Designing a nanobody against a DUF4440 domain protein

The target was a DUF4440 domain-containing protein from Bacteroidota: MITKNDILTLENQLYEAMKSSNLQILDKLLHNDLLFIVPSGETITKEMDLETYRNGNLKIVELIPTVEQLNIIDDLAVITLKMKLKGNYNSQPFEAQYRYIRFWKNFSDGIKVVGGSGISI

The starting nanobody, numbered sequentially rather than by an antibody scheme, was: EVQLLESGGGEVQPGGSLRLSCAASGFTVSGYFMSWYRQAPGKQREWVSTILPGGSTNYAESVKGRFTISRDNAKNTLYLQMSSLRAEDTAVYYCATIFGFSSLILAGEPLYWGQGTLVTVKP

Co-folded model of the target and the binder:
């Protein structure tokens, strides 16, 4: 039902939405009950995810993803990738490299991120 | 120059309470994700709680219901109210400002850290 190409297309939609701080697209692609663990050890929710973009404090200058592996397991997709990021938060520059695992699940109203984790590299 | 200064640590009996403070200068706490972290002897630093610019709060499961994060924007100060303290809460507590959090952006690396304040819960 879902294909690897579907997930790669959705990944790119996600990247474009985060670069443009498009809350409508982010809200559509992120499941309400998602859980994600960040390198600091925090478990973040969809509300925390959206807040990062809502107030215009984040500006992404460079976002370079590299997909590593992508498996389709029935209605679930598991993807690993690396990401190089540069940007500003409240005019404070940052750059980082991360390695993620992300889970997408097919629902009647679309394919959505349901969870994941990442580490700093 | 950005500075974060924690205070309020000390010794307490199990079941006791403490309030930690983090005075900030060089930036306005309301514009940042502000967090508390802790590091027990011989262990890795772990996240405790975060307050978002919009005021929403989040907690590590181990402290949920016992700790309350808050801020006073007029004093530019972050707080951690700790209650029902246990021996495993013994640690140096740090406040930090971080970029923000996202399942897409793992910008959870702290931008600035304080020097820490020691909390000891006696056995």
């Amino acid at each position: 039902m879902i294909t690897k190409n579907d997930i790669l297309t959705l990944e790119n939609q996600l990247y474009e939405a985060m670069k443009s701080s498009n809350l409508q697209i982010l809200d559509k692609l992120l499941h309400n009950d998602l859980l994600f663990i960040v390198p600091s050890g925090e478990t973040i929710t969809k509300e925390m995810d959206l807040e990062t973009y809502r107030n215009g404090n984040l500006k992404i200058v460079e976002l370079i993803p590299t997909v590593e592996q992508l498996n389709i397991i029935d209605d679930l997709a598991v993807i690993t990738l690396k990401m190089k990021l540069k940007g500003n938060y409240n005019s404070q520059p940052f750059e980082a490299q991360y390695r993620y695992i992300r889970f997408w699940k097919n629902f009647s109203d679309g394919i959505k991120v349901v969870g994941g984790s990442g580490i700093s590299i | 120059e950005v500075q974060l200064l924690e205070s309020g640590g000390g010794e307490v009996q199990p079941g006791g309470s403490l309030r930690l403070s983090c005075a900030a200068s060089g930036f306005t706490v309301s514009g940042y994700f502000m967090s508390w972290y802790r590091q027990a002897p011989g262990k890795q630093r772990e996240w405790v709680s975060t307050i978002l610019p919009g005021g929403s709060t989040n907690y590590a499961e181990s402290v949920k219901g016992r700790f309350t994060i808050s801020r006073d924007n007029a004093k530019n100060t972050l707080y951690l109210q700790m209650s029902s303290l246990r021996a495993e809460d013994t640690a140096v507590y740090y406040c930090a400002t971080i970029f923000g959090f996202s399942s897409l952006i793992l910008a959870g690396e702290p931008l600035y850290w304080g020097q820490g304040t020691l909390v000891t819960v006696k056995p």

Every structure and binding effect described here was computed, not measured.

The first design carried Leu106Val in CDR3, where leucine lay against target residues including Phe36, Val38 and Tyr98. The mutation was predicted to be harmless. No reliable pose emerged to explain this, and the starting nanobody remained the template, the best design so far.

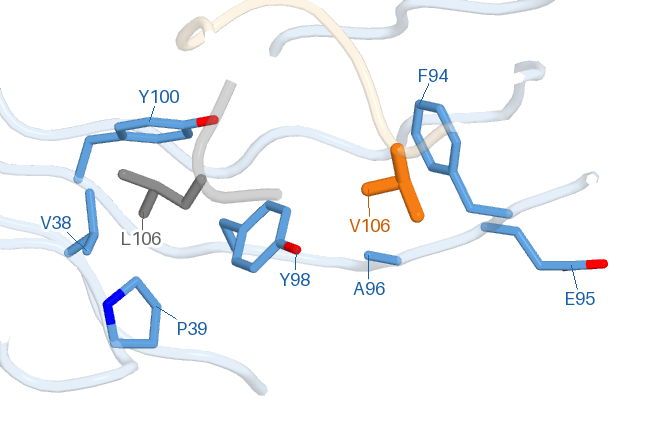
Leu106Val laid onto the template's pose near target Val38, Pro39 and Tyr98, with the old side chain gray, the new one orange and the target blue. Throughout, dashed lines are the polar contacts of just the one model drawn; the discussion ignores those that don't recur across predictions.

Gly100Pro changed a CDR3 glycine that only grazed target Thr52. Predicted binding was stronger, and this design became the template. Proline rested against target Thr52 and Tyr89, and its compact ring may have filled space while stiffening the loop.

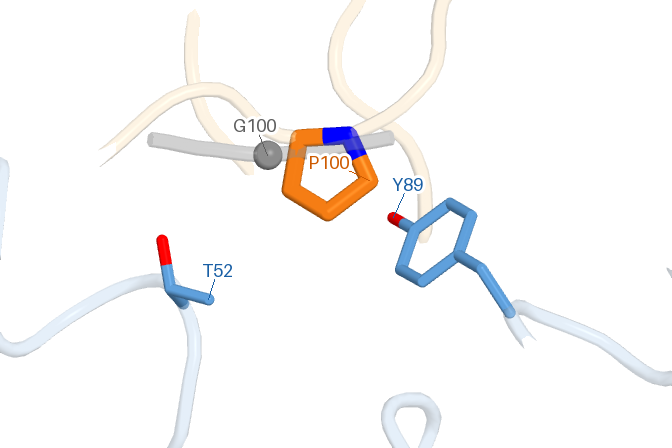
Gly100Pro with target Thr52 and Tyr89.

Ile98Leu/Ser102His altered CDR3, where Ile98 brushed target Tyr89 and Ser102 touched target Thr52. The pair was predicted to be harmful and was dropped. The complex could not be modelled reliably, so the cause remained unclear.

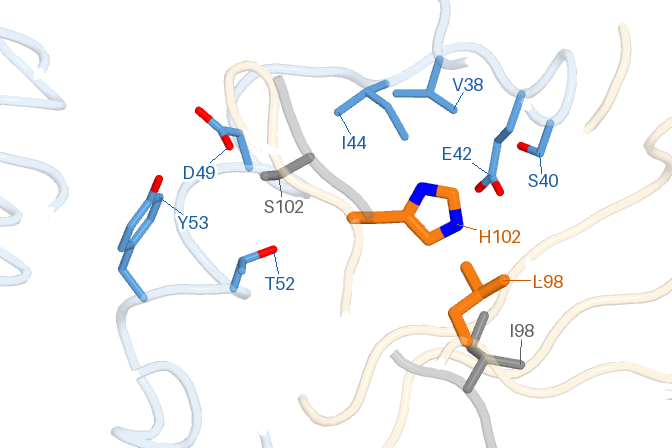
Ile98Leu/Ser102His with target Glu42, Asp49, Thr52 and Tyr53.

Phe33Leu/Leu104Ile changed a CDR1 ring that skimmed target Thr52 and Tyr89, and a CDR3 leucine nestled against target Met18, Ile60 and Leu85. The design was predicted to bind much worse and was discarded. It had no trustworthy pose. Isoleucine branches closer to the backbone and may have fitted poorly, but either mutation could have been responsible.

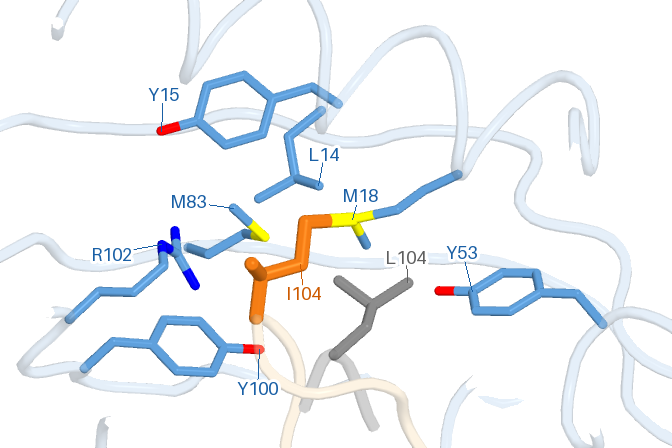
Leu104Ile with target Leu14, Met18 and Tyr100.

Ile105Gly/Ala107Leu redistributed bulk within CDR3. Ile105 had leaned on target Leu58 and Phe94, while Ala107 scarcely reached target Tyr98. This design was predicted to bind far more tightly and became the template. The Gly105 backbone hydrogen-bonded to target Tyr100, and Leu107 settled against target Phe36, Pro39, Tyr98, Gly118 and Ile119. Binder Leu106, which had covered much of that patch in the starting design, now lay against target Leu58 and Phe94. The loop apparently rearranged so that leucines covered both hydrophobic patches, though neither mutation could be credited alone.

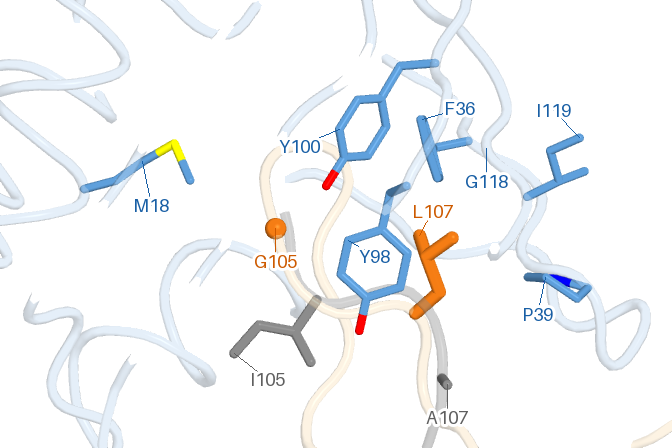
Ile105Gly/Ala107Leu with target Phe36, Pro39, Tyr98 and Tyr100.

Leu104Gly/Leu106Val shortened two CDR3 side chains. Leu104 had contacted target Leu14, Met18, Leu30 and Arg102, and Leu106 had contacted target Leu58, Phe94 and Tyr98. Predicted binding was much weaker, so the template stood. Gly104 offered only a backbone hydrogen bond to target Tyr100, and Val106 lost target Tyr98. Emptying the hydrophobic pocket around position 104 was probably the larger cost, since Leu106Val had been tolerated earlier, albeit in a different loop arrangement.

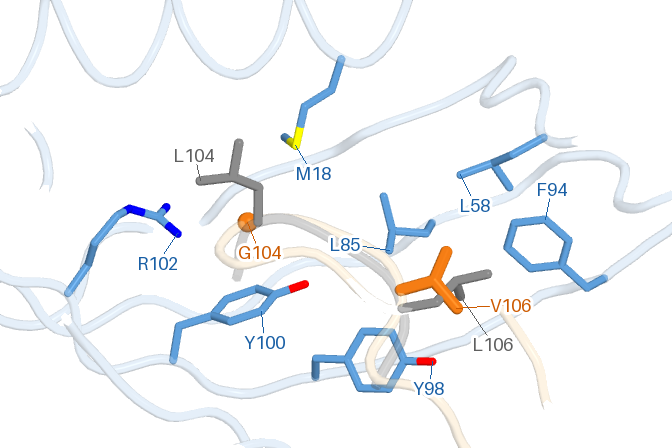
Leu104Gly/Leu106Val with target Met18, Leu58, Phe94 and Arg102.

Ile98Thr put a polar residue at a CDR3 position in marginal contact with target Tyr89. It was predicted to be damaging and was not kept. Threonine made the same faint contact, which did not explain the result. Binder Ser102 lost its hold on target Tyr53, hinting at an indirect effect on loop shape.

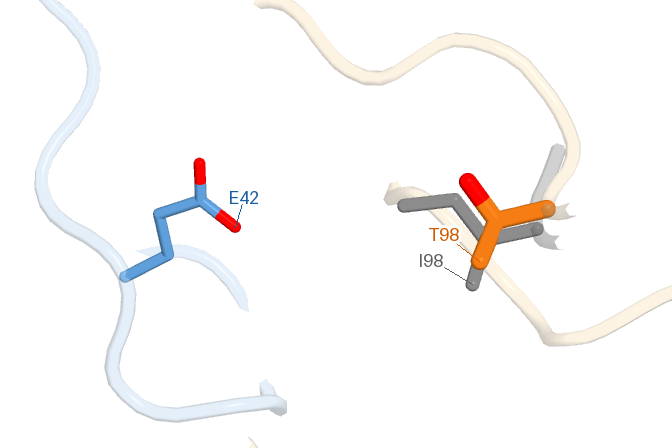
Ile98Thr with target Glu42.

Thr50Arg/Tyr112Arg replaced a CDR2 threonine hydrogen-bonded to target Glu42 and a CDR3 tyrosine that grazed target Gln92. The design was predicted to bind much more weakly and was set aside. Arg112 still hardly reached target Gln92. Arg50 formed a salt bridge with target Glu42, but binder Trp47, Ser56 and Asn58 lost hydrogen bonds to target Glu42, Glu51 and Thr43, respectively. The long arginine may have disrupted a polar network worth more than the new charge pair.

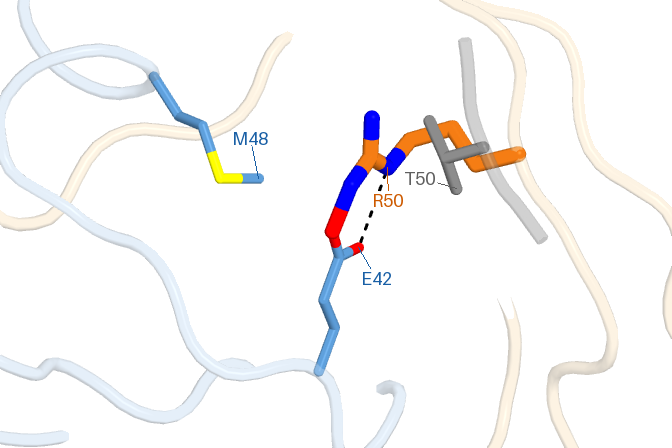
Thr50Arg with target Glu42 and Met48.

Ser102Tyr/Ser103Lys enlarged adjacent CDR3 serines. Ser102 had hydrogen-bonded to target Tyr53, while Ser103 had touched target Phe36 and bonded to target Asp49 and Arg102. The pair was predicted to be very harmful and was dropped. No dependable pose was found, but this stretch may have lacked room for large side chains.

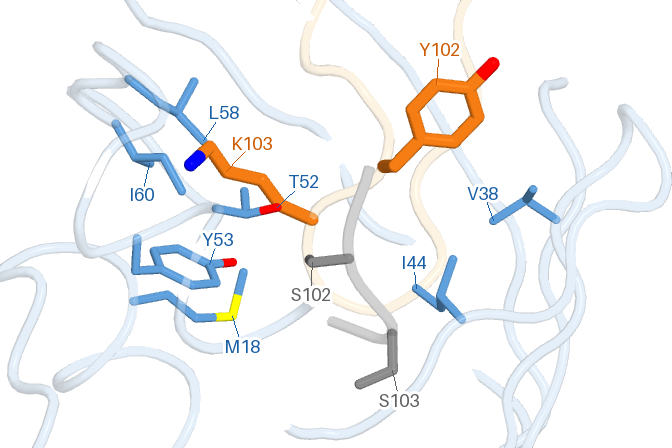
Ser102Tyr/Ser103Lys laid onto the template's pose near target Met18, Val38, Thr52 and Tyr53.

Asn58His changed a CDR2 residue that touched target Met48 and hydrogen-bonded to target Glu42 and the Thr43 backbone. Predicted binding was far weaker, and asparagine stayed. Histidine kept the methionine contact but lost those hydrogen bonds, and binder Ser102 parted from target Tyr53. The ring probably could not place its polar atoms where the amide had.

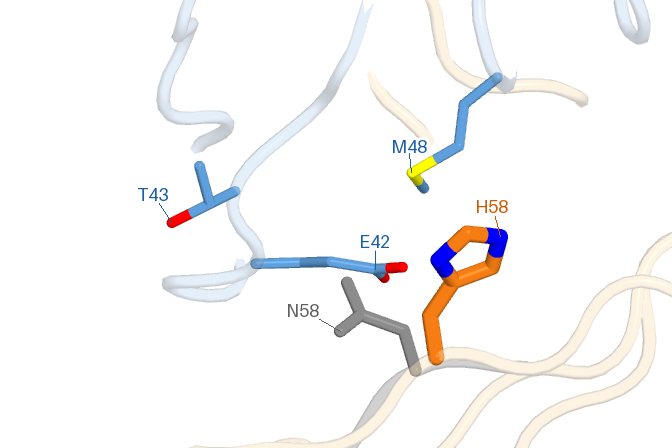
Asn58His with target Glu42, Thr43 and Met48.

Phe101Ile replaced a CDR3 ring lying across target Glu42, Ile44 and Met48. The design was predicted to bind worse and was not retained. Isoleucine kept the backbone hydrogen bond to target Thr52 and touched target Val38 and Ile44, but no longer Glu42 or Met48. A broad, flat ring seemed better suited to spanning this surface.

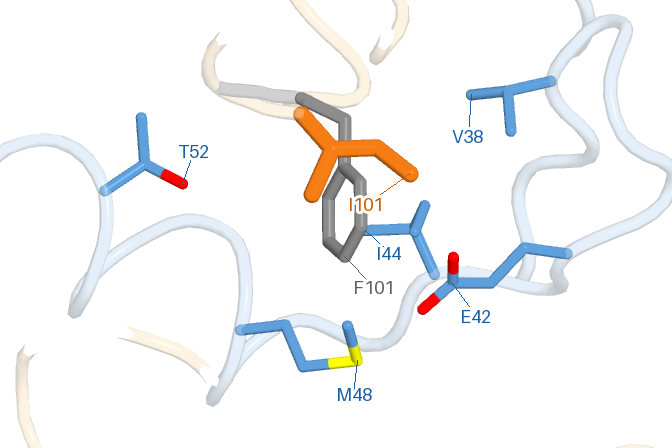
Phe101Ile with target Val38, Glu42, Ile44 and Met48.

Gly105Ser added a small side chain where the CDR3 backbone bonded to target Tyr100. It was predicted to be tolerated, with no clear gain, so the template kept glycine. Serine preserved that bond and added another to target Tyr53. Losses elsewhere, including the bond from the binder's Phe33 backbone to target Tyr89, may have cancelled the benefit.

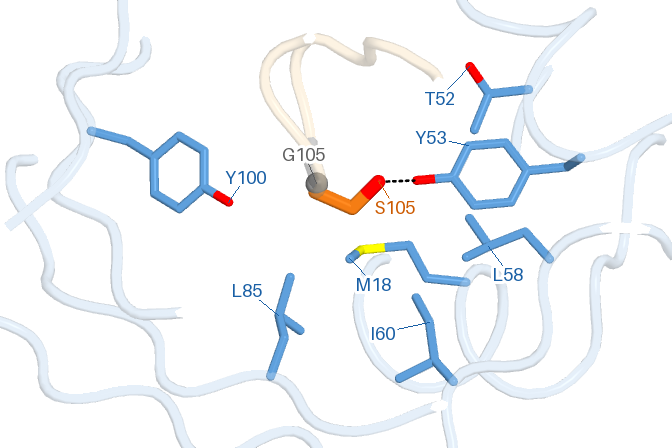
Gly105Ser with target Met18, Tyr53 and Tyr100.

Asn58Tyr/Glu109Gln changed the CDR2 asparagine bonded to target Glu42 and Thr43, and a CDR3 glutamate hydrogen-bonded to target Tyr98 and Ser120. The pair was predicted to be severely damaging and was discarded. Its pose was uncertain. Losing the asparagine could have sufficed, judging from Asn58His, so the effect of Glu109Gln remained unknown.

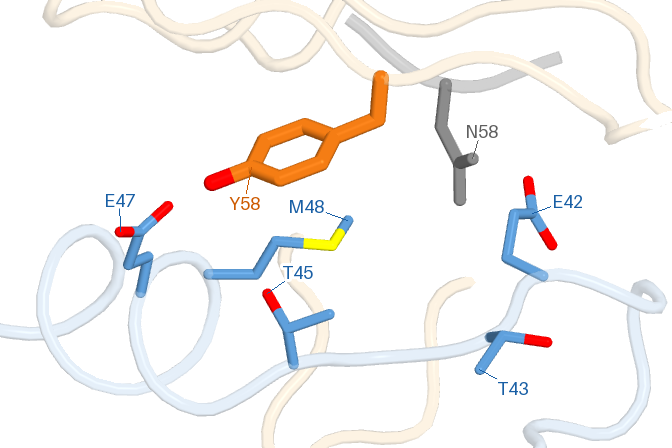
Asn58Tyr with target Glu42, Thr43 and Met48.

Tyr32Leu altered a CDR1 residue resting on target Tyr89 and Asn90. Predicted binding was about the same, and the template was unchanged. Leucine touched only target Asn90, to which binder Gly31 lost its backbone hydrogen bond. The lost contacts apparently contributed little.

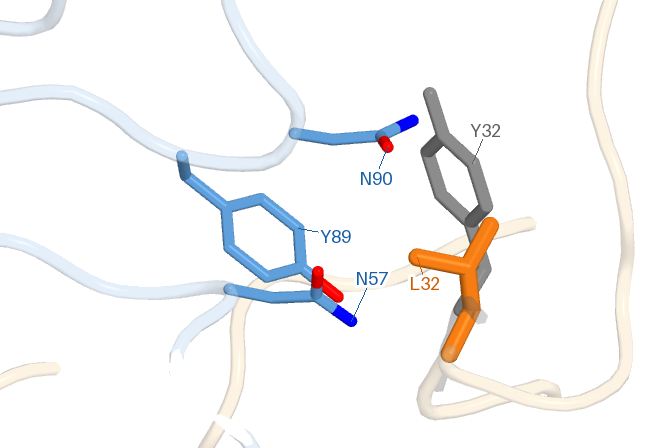
Tyr32Leu with target Asn57, Tyr89 and Asn90.

Gly31Asn/Ser56Ile changed a CDR1 glycine whose backbone bonded to target Asn57 and Asn90, and a CDR2 serine hydrogen-bonded to target Glu51. The pair was predicted to be advantageous and entered the template. Asn31 kept the backbone bonds, while Ile56 gave up the serine's bond and leaned on target Glu47. Packing against the glutamate's nonpolar stem may have supplied the gain, although neither mutation was tested alone.

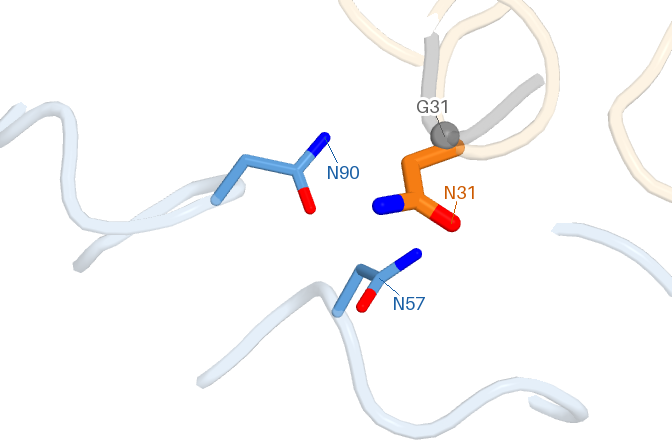
Gly31Asn with target Asn57 and Asn90.

Gly54Arg/Asn58Pro altered CDR2, where the Gly54 backbone bonded to target Glu51 and Asn58 bonded to target Glu42 and Thr43. The design was predicted to bind far worse and was dropped. The new arginine formed a salt bridge with target Glu51 but sat near the like charge of the target's own Arg54. Proline made none of the asparagine's hydrogen bonds, and binder Thr50 lost its bond to target Glu42. Damage to this network was again a likely cause, perhaps compounded by repulsion.

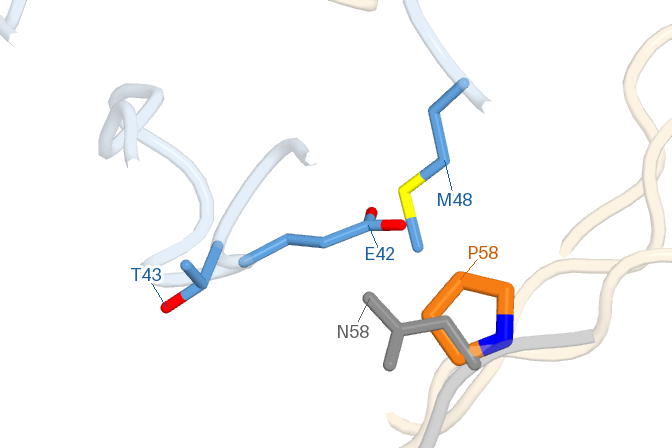
Asn58Pro with target Glu42, Thr43 and Met48.

Asn31Tyr/Thr50His placed rings in CDR1, where the Asn31 backbone bonded to target Asn57 and Asn90, and in CDR2, where Thr50 bonded to target Glu42. Predicted binding was much weaker, and the template stood. No reliable structure resulted. As with Thr50Arg, crowding near target Glu42 was plausible, but position 50 was never changed alone.

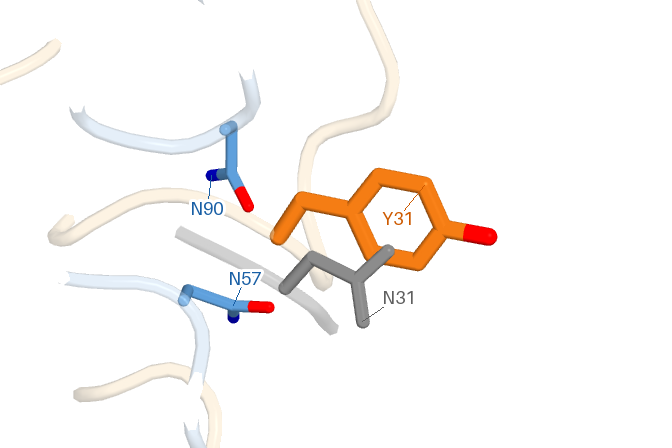
Asn31Tyr with target Asn57 and Asn90.

Pro100Leu replaced the CDR3 proline seated against target Thr52 and Tyr89. It was predicted to be strongly harmful, and proline stayed. Leucine kept those contacts and also reached target Leu58, but binder Asn31 and Phe33 lost backbone hydrogen bonds to target Asn57 and Tyr89, respectively. Since proline outperformed both the smaller glycine and the larger leucine, its rigidity and compact shape probably mattered more than added contact.

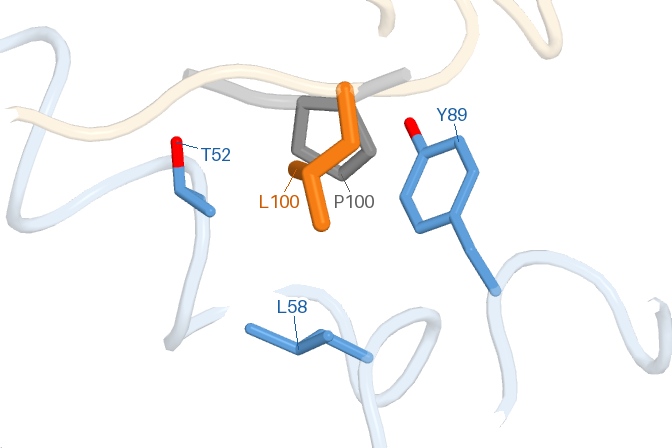
Pro100Leu with target Thr52, Leu58 and Tyr89.

The best design overall, Gly31Asn/Ser56Ile/Gly100Pro/Ile105Gly/Ala107Leu, had a confidently modelled interface and was predicted to bind far more tightly than the starting nanobody: EVQLLESGGGEVQPGGSLRLSCAASGFTVSNYFMSWYRQAPGKQREWVSTILPGGITNYAESVKGRFTISRDNAKNTLYLQMSSLRAEDTAVYYCATIFPFSSLGLLGEPLYWGQGTLVTVKP

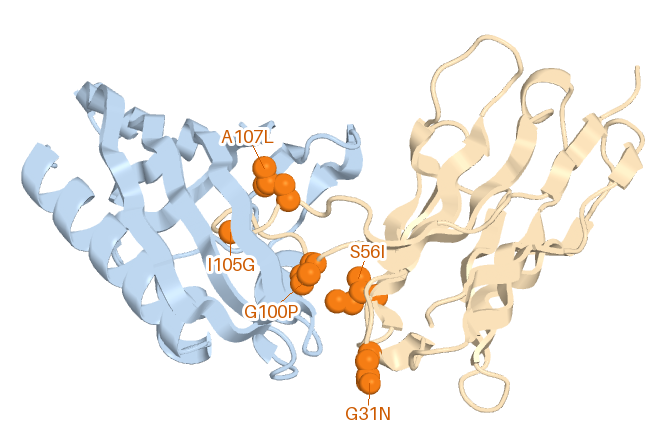
The final complex, with the target pale blue, the binder pale orange and side chains that differ from the start as orange spheres.

The predictions favored a CDR3 that laid hydrophobic side chains across the target: Leu104 against target Leu14, Met18 and Leu30, Leu106 against target Leu58 and Phe94, Leu107 against target Phe36, Pro39 and Tyr98, and the Phe101 ring over target Ile44 and Met48. The loop did best with isoleucine at 98, proline at 100 and small residues at 102, 103 and 105, although the evidence for small residues came mostly from paired mutations.

They also favored a precise polar network around target Glu42, supplied by binder Trp47, Thr50 and, most clearly, Asn58. Binder Asn31 and Ile56 helped as a pair, and position 32 accepted tyrosine or leucine. The predictions argued against replacing binder Asn58, removing the Leu104 side chain or adding bulk at binder positions 50, 100, 102 and 103, and against designs that gained a salt bridge while losing established hydrogen bonds.